Designing a nanobody against limonene-1,2-epoxide hydrolase

The target is limonene-1,2-epoxide hydrolase from Pseudonocardiaceae. The site lies mainly on strands rich in hydrophobic side chains and on their adjoining loops.

Target sequence: MARQFGLLHRLYTECEVEITNIATNGEVVLTERFDVIRRGNWSARFWVCGTFVVRGGRVVLWRDYYDQAAFLGSCLAGVGRVAVAGVRGKR

Starting nanobody, the initial running best: EVQLVESGGGLVQPGGSLRLSCAASDYLSSFLLMGWYRQAPGKGREFVAAILLNGDTDYADSVKGRFTISRDNSKNTVYLQMNSLRAEDTAVYYCAAERLRGGLYSYWGQGTQVTVSS

Backbone model:
Amino acid sequence: MARQFGLLHRLYTECEVEITNIATNGEVVLTERFDVIRRGNWSARFWVCGTFVVRGGRVVLWRDYYDQAAFLGSCLAGVGRVAVAGVRGKR
Amino acid sequence: EVQLVESGGGLVQPGGSLRLSCAASDYLSSFLLMGWYRQAPGKGREFVAAILLNGDTDYADSVKGRFTISRDNSKNTVYLQMNSLRAEDTAVYYCAAERLRGGLYSYWGQGTQVTVSS
């Protein structure tokens, strides 16, 4: 599964990364993390496994894997939270 | 946004030592890796040393055994201890960092001059 750069970037204005595990094997760096994307009051948090190759202090290859259904579910949950907050504020 | 500020450069005799510091404007834990590069006059920028988020380090062959990269997370600072300095280590030394933030972002300091001369 490949990372979608251009379209995903348009969904959010901020991204935070919470690396929960990191391990190395030679030049290969394996990460387990949660990425949190935000736009205004909307947010989505999803689980990601990423593989990196690091040479000469720089990432030369980067490949992320995440479940697209779980990602979509997280995005929809974020929409629901904004909708609920709006209803509570309009009483 | 992210600022990296190097310090500790100077003039030193061959065989001497210097410690470079790189103060970051954000927590070190927000960077996947940080490192040091150097550029001598008329040459390209070359890798010196790097430290990964988990603490693993890597060094250019030319500095192994002489240079040590380290960090102090409480001070948001990465260090380069340079021992047994040689004339060929003369260069501007740059701190750099890479961060995951929906993409891969690189940040660079302004550089600090190291001169090894008798």

Residues are numbered sequentially along each chain, not by an antibody scheme, and all substitutions are in the nanobody. Every structure here, like every gain, loss or lack of change in binding, is estimated by computation rather than measured.

What follows from changing leucine 32 to glycine, arginine 101 to lysine and leucine 104 to tyrosine? Leu32 in CDR1 rests on target Phe52. In CDR3, Arg101 grazes target Cys15 and Val17, and Leu104 lies against target Val59 and Trp62.

Result: Predicted affinity decreases sharply, and the mutant cannot be placed reliably. Disturbing two hydrophobic contacts may be responsible, but no single substitution can be blamed.

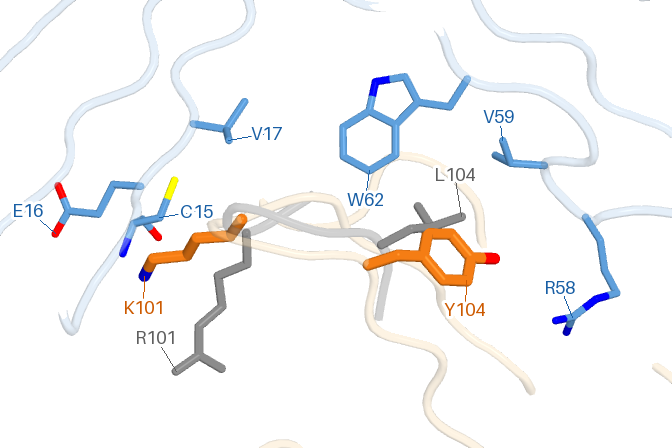
Leucine 104 to tyrosine and arginine 101 to lysine, overlaid on the earlier pose, with old side chains gray, new ones orange and target residues, including Val17, Val59 and Trp62, blue. Here and below, any dashes link polar atoms that lie close in one sampled model; the discussion ignores those that don't recur across predictions.

How does glycine 103 to isoleucine fare? This CDR3 glycine only brushes target Trp62.

Result: The mutant is a poorer predicted binder, with an uncertain pose. A branched side chain may crowd the loop or restrict a bend that glycine allows.

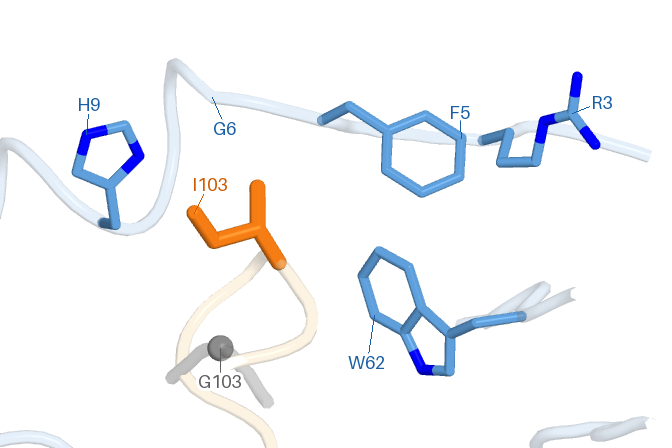
Glycine 103 to isoleucine, with target Phe5, His9 and Trp62.

Leu52 in CDR2 sits against target Val29. What does leucine 52 to asparagine do?

Result: It is predicted to weaken binding greatly, and no dependable pose emerges. Asparagine is similar in size but polar, so it probably makes a poor partner for valine.

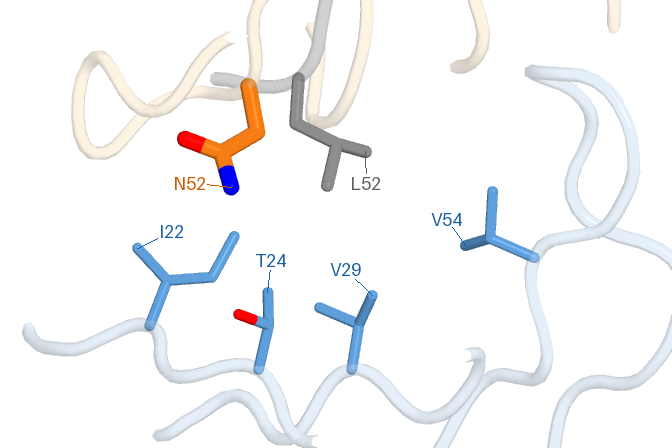
Leucine 52 to asparagine, with target Val29 and Val54.

What about serine 29 to phenylalanine, glutamate 98 to aspartate and arginine 101 to glycine? Ser29 in CDR1 has no lasting contact, and Arg101 only slight ones. Glu98 in CDR3 forms a salt bridge with target Arg58 and a hydrogen bond to the backbone of target Val59.

Result: This mutant is expected to be a weaker binder, and its placement is unresolved. Aspartate keeps the charge but may be too short to reach both partners, though it is not tested alone.

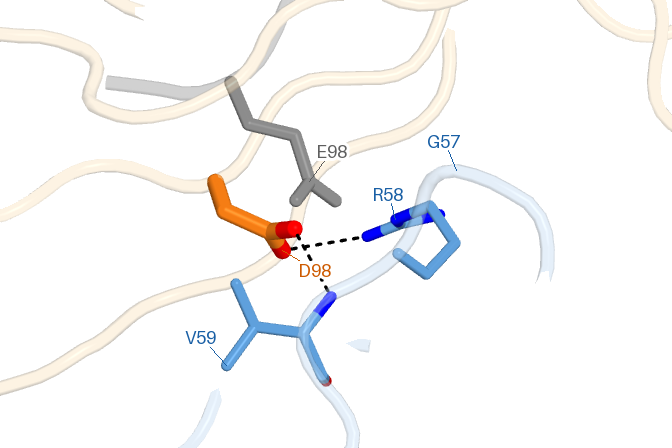
Glutamate 98 to aspartate, with target Gly57, Arg58 and Val59.

What happens with leucine 32 to isoleucine, aspartate 58 to histidine and arginine 101 to glycine? Leu32 meets target Phe52, Asp58 in CDR2 skims target Gly56, and Arg101 skims target Cys15 and Val17.

Result: The combination is predicted to diminish binding. With no trustworthy pose, contacts cannot explain the loss.

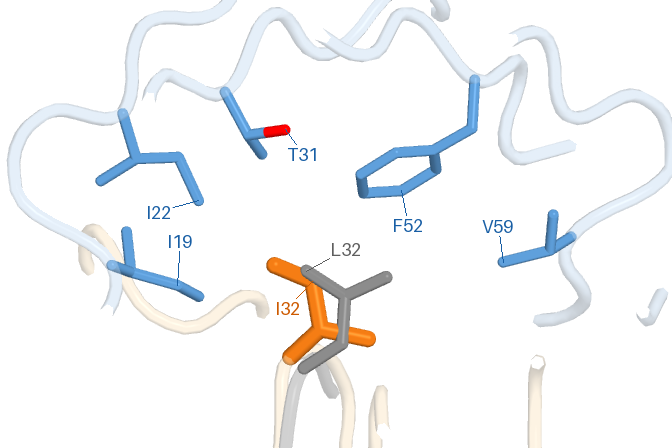
Leucine 32 to isoleucine, with target Ile19, Ile22 and Phe52.

How do leucine 33 to tyrosine, leucine 100 to aspartate and arginine 101 to phenylalanine affect the design? Leu33 in CDR1 contacts target Val54 and Gly57. Leu100 in CDR3 nestles among target Val17, Arg33, Phe52 and Trp62, while Arg101 is peripheral.

Result: The mutant is a much poorer predicted binder, without a settled pose. Burying aspartate's charge in a mostly hydrophobic patch is a plausible cause, although the other substitutions may contribute.

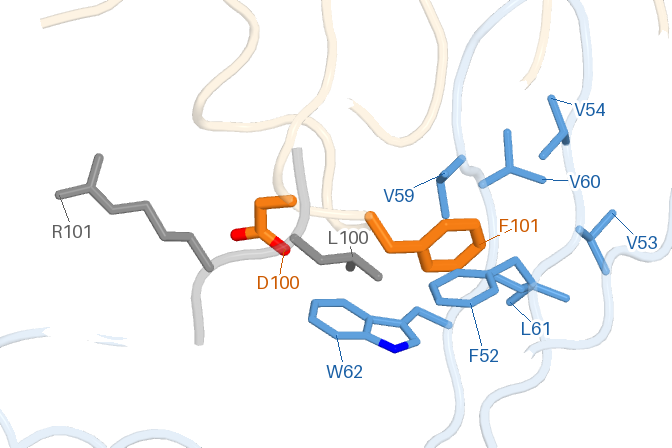
Arginine 101 to phenylalanine and leucine 100 to aspartate, overlaid on the earlier pose, with target Phe52, Val59 and Trp62.

What comes of aspartate 56 to threonine, glutamate 98 to aspartate and glycine 102 to phenylalanine? Asp56 in CDR2 hydrogen-bonds to target Thr24, Glu98 engages target Arg58 and Val59, and Gly102 in CDR3 lightly touches target Tyr12 and Cys15.

Result: Predicted affinity decreases, and the pose is unreliable. Both mutants with Asp98 lose ground, which casts suspicion on the shorter acid without isolating it.

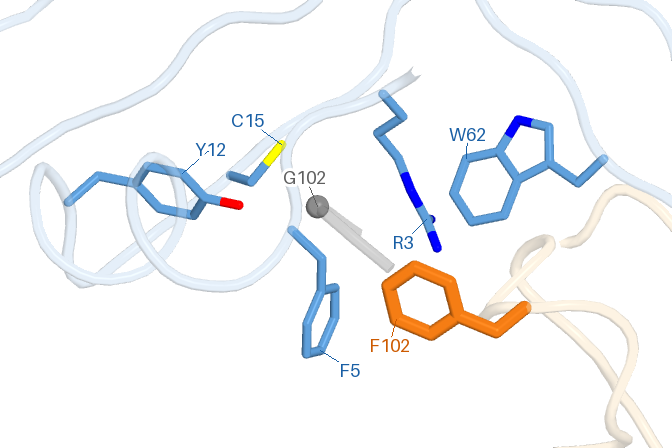
Glycine 102 to phenylalanine, overlaid on the earlier pose, with target Tyr12, Cys15 and Trp62.

Leu33 leans on target Val54 and Gly57. What is the effect of leucine 33 to glycine?

Result: It is predicted to diminish binding severely, leaving no credible placement. Removing the whole side chain may open a gap or make CDR1 too flexible.

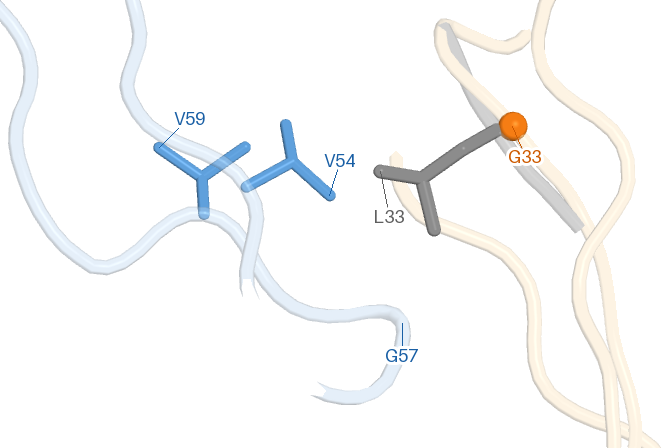
Leucine 33 to glycine, overlaid on the earlier pose, with target Val54, Gly57 and Val59.

How does a mutant combining serine 29 to phenylalanine, aspartate 56 to serine and arginine 101 to glycine compare? Ser29 has no steady partner, Asp56 bonds to target Thr24, and Arg101 brushes target Cys15 and Val17.

Result: Predicted affinity is essentially unchanged, and the starting design remains the running best. Phe29 grazes target Val17 and Ile19, Ser56 keeps only a faint touch on target Thr24, and Gly101 retains arginine's light contacts. Nanobody Leu33 and Leu104 gain target Arg58 and Met1, respectively. Small gains may offset the lost hydrogen bond. Phe29 and Gly101 appear tolerable, pointing further toward Asp98 in the earlier mutant that shares them.

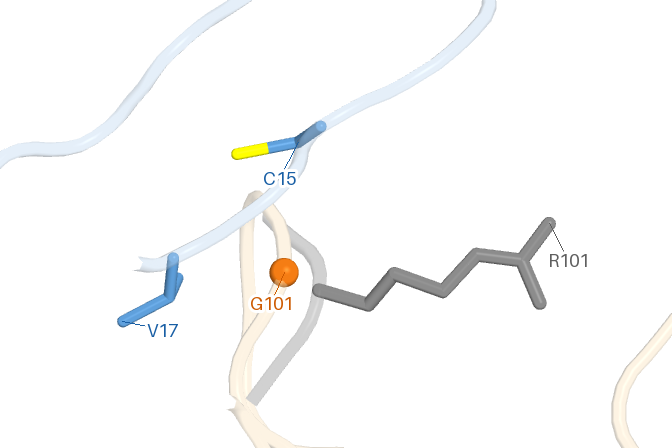
Arginine 101 to glycine, with target Cys15 and Val17.

Nanobody Asp58 scarcely reaches target Gly56. What does aspartate 58 to glutamate do?

Result: It is predicted to strengthen binding, and this mutant becomes the running best. Glu58 rests on target Gly56 and hydrogen-bonds to the backbone of target Gly56 and Gly57. With the charge unchanged, the extra methylene probably supplies the reach to this loop, whose glycines leave its backbone accessible.

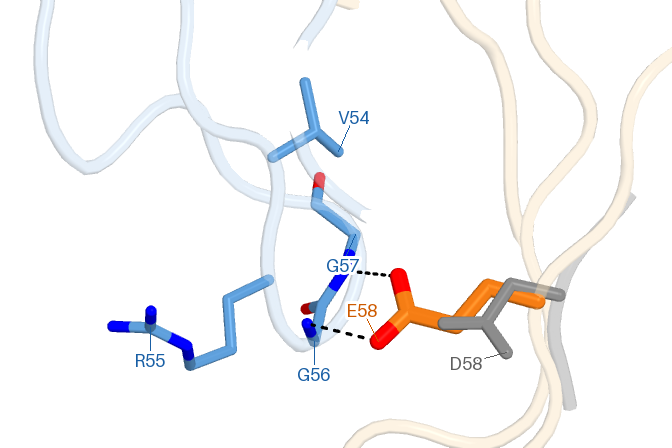
Aspartate 58 to glutamate, with target Val54, Arg55, Gly56 and Gly57.

With Glu58 retained, what follows from arginine 101 to leucine, glycine 102 to aspartate and tyrosine 105 to alanine? Arg101 skims target Cys15, Glu16 and Val17, and Gly102 skims target Tyr12, Cys15, Val17 and Trp62. Tyr105 in CDR3 makes no persistent contact.

Result: The mutant is expected to be a far weaker binder and has no clear pose. The slight original contacts do not explain so large a loss.

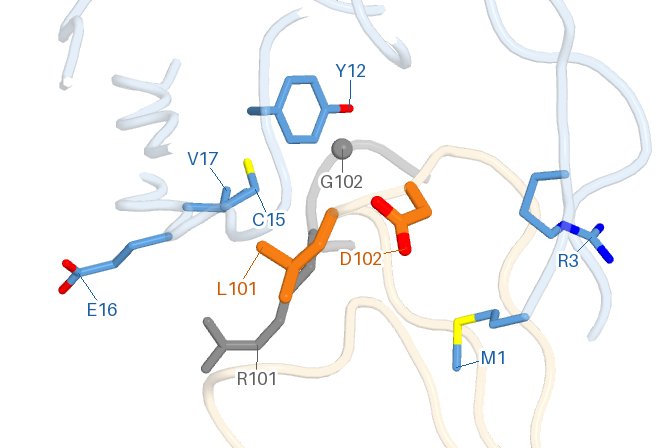
Arginine 101 to leucine and glycine 102 to aspartate, with target Tyr12, Cys15, Glu16 and Val17.

Nanobody Leu52 still lies against target Val29. How does leucine 52 to isoleucine fare?

Result: Predicted affinity decreases steeply, and the placement is uncertain. Hydrophobicity is preserved, so branching nearer the backbone may fit poorly among the present neighbors.

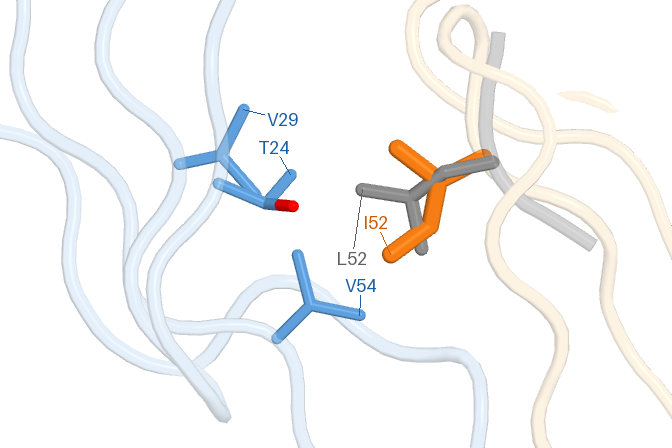
Leucine 52 to isoleucine, with target Thr24, Val29 and Val54.

What about leucine 33 to tyrosine, glycine 102 to phenylalanine and tyrosine 105 to tryptophan? Leu33 contacts target Val54 and Gly57, Gly102 lightly touches the area around target Tyr12, and Tyr105 has no regular partner.

Result: Together they are predicted to weaken binding markedly, with no convincing pose. The bulky rings may be hard to accommodate, but their effects cannot be separated.

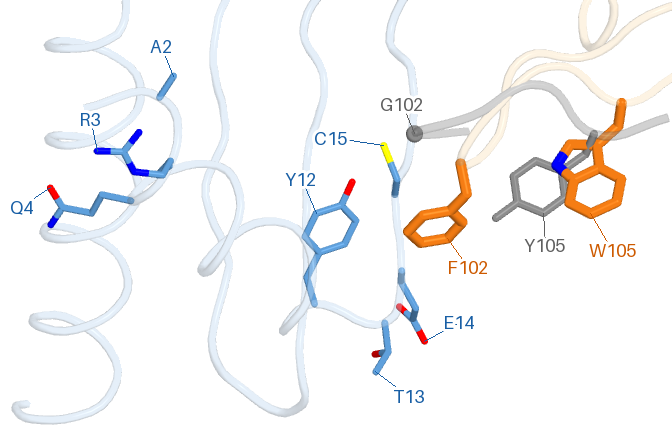
Glycine 102 to phenylalanine and tyrosine 105 to tryptophan, with target Arg3, Tyr12 and Cys15.

What happens with leucine 32 to phenylalanine, arginine 101 to glycine and glycine 102 to arginine? Leu32 rests on target Phe52, while Arg101 and Gly102 make glancing contacts around target Cys15 and Val17.

Result: The mutant is predicted to boost binding greatly and becomes the running best. Phe32 spreads across target Ile19, Ile22, Val29, Phe52 and Val59. Arg102 lies along target His9, Tyr12 and Thr13, hydrogen-bonding to the backbone of the first two, and its own backbone also bonds to target His9. Gly101 touches the target only lightly. The ring probably fills the hydrophobic patch better, while the long arginine adds a polar anchor, but their shares of the gain are unknown.

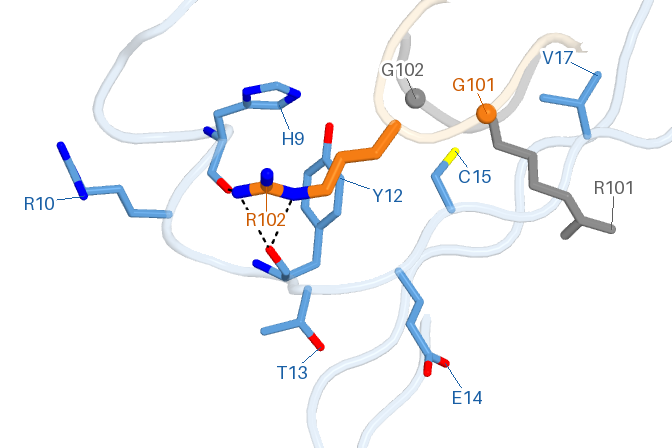
Glycine 102 to arginine and arginine 101 to glycine, with target His9, Tyr12, Thr13 and Cys15.

On this background, how do leucine 33 to asparagine, leucine 52 to isoleucine and glutamate 58 to glutamine perform? Leu33 contacts target Val54 and Gly57, Leu52 meets target Val29, and Glu58 bonds to the backbone of target Gly56 and Gly57.

Result: The mutant is a better predicted binder, and all three substitutions enter the running best. Asn33 only grazes target Gly57 and Val59, while Ile52 reaches both target Val29 and Val54. Gln58 rests on target Val54 and bonds to the backbone of target Val54 and Gly57, its amide able to donate as well as accept hydrogen bonds. Nanobody Leu53 and Glu98 gain packing against target Ile22 and Val59, respectively. Since Ile52 alone was unfavorable earlier, its fit seems to depend on its neighbors, perhaps using room vacated by Leu33.

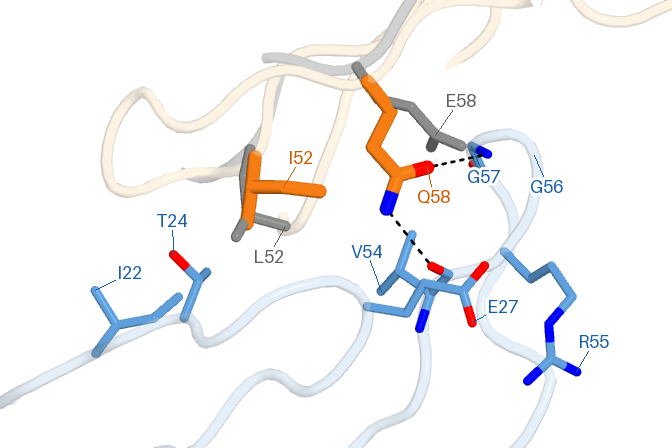
Glutamate 58 to glutamine and leucine 52 to isoleucine, with target Thr24, Val54, Gly56 and Gly57.

What follows from phenylalanine 32 to leucine, glutamine 58 to glutamate and arginine 102 to glycine? Phe32 covers the patch around target Phe52, Gln58 bonds to target Val54 and Gly57, and Arg102 holds target His9, Tyr12 and Thr13.

Result: Predicted affinity decreases substantially. Leu32 keeps only target Phe52, Glu58 returns to target Gly56 and Gly57, and Gly102 merely brushes target Tyr12 and Cys15. Nanobody Glu98 regains its salt bridge with target Arg58, apparently too little to compensate. The lost contacts support roles for Phe32 and Arg102 without isolating either.

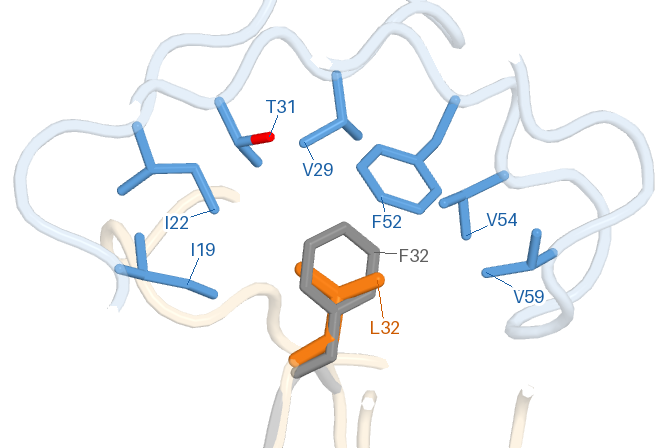
Phenylalanine 32 to leucine, with target Ile19, Ile22, Val29, Phe52 and Val59.

The best design overall therefore carries Phe32, Asn33, Ile52, Gln58, Gly101 and Arg102. It is expected to be a far stronger binder than the starting nanobody, and its interface is modelled with confidence.

Final sequence: EVQLVESGGGLVQPGGSLRLSCAASDYLSSFFNMGWYRQAPGKGREFVAAIILNGDTQYADSVKGRFTISRDNSKNTVYLQMNSLRAEDTAVYYCAAERLGRGLYSYWGQGTQVTVSS

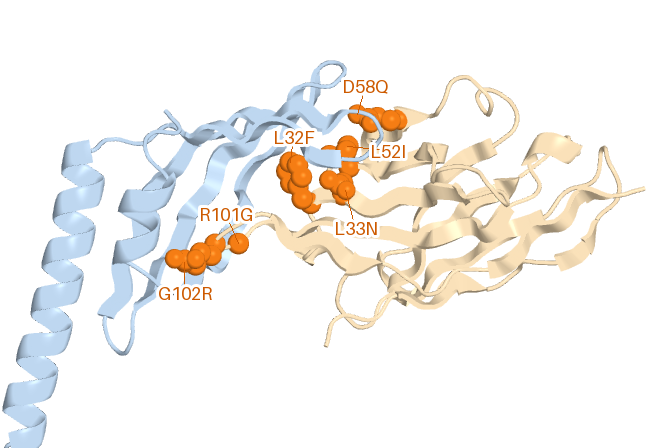
The whole final complex, with the target pale blue, the nanobody pale orange and side chains that differ from the start as orange spheres.

For this target, the predictions favor a hydrophobic center bordered by hydrogen bonds, many to the target's backbone. At the center, they favor an aromatic ring at nanobody position 32 and aliphatic side chains at 52, 100 and 104, covering target Val29, Phe52, Val59, Trp62 and their neighbors. At the edges, they favor glutamine or glutamate at nanobody position 58 for the target's Gly56 and Gly57 loop, arginine at 102 beside Gly101 for target His9 and Tyr12, and glutamate at 98 for the backbone of target Val59. Framework Tyr37 and Phe47 also hold the glycine loop, and nanobody Asn54 and Asp56 bond to target Thr24, though none is tested alone.

The predictions disfavor glycine at nanobody position 33, asparagine at 52, isoleucine at 103, and isoleucine at 52 without accompanying changes. With less certainty, because they appear only in combinations, they also argue against aspartate at 98 or 100, tyrosine at 33 and phenylalanine at 102.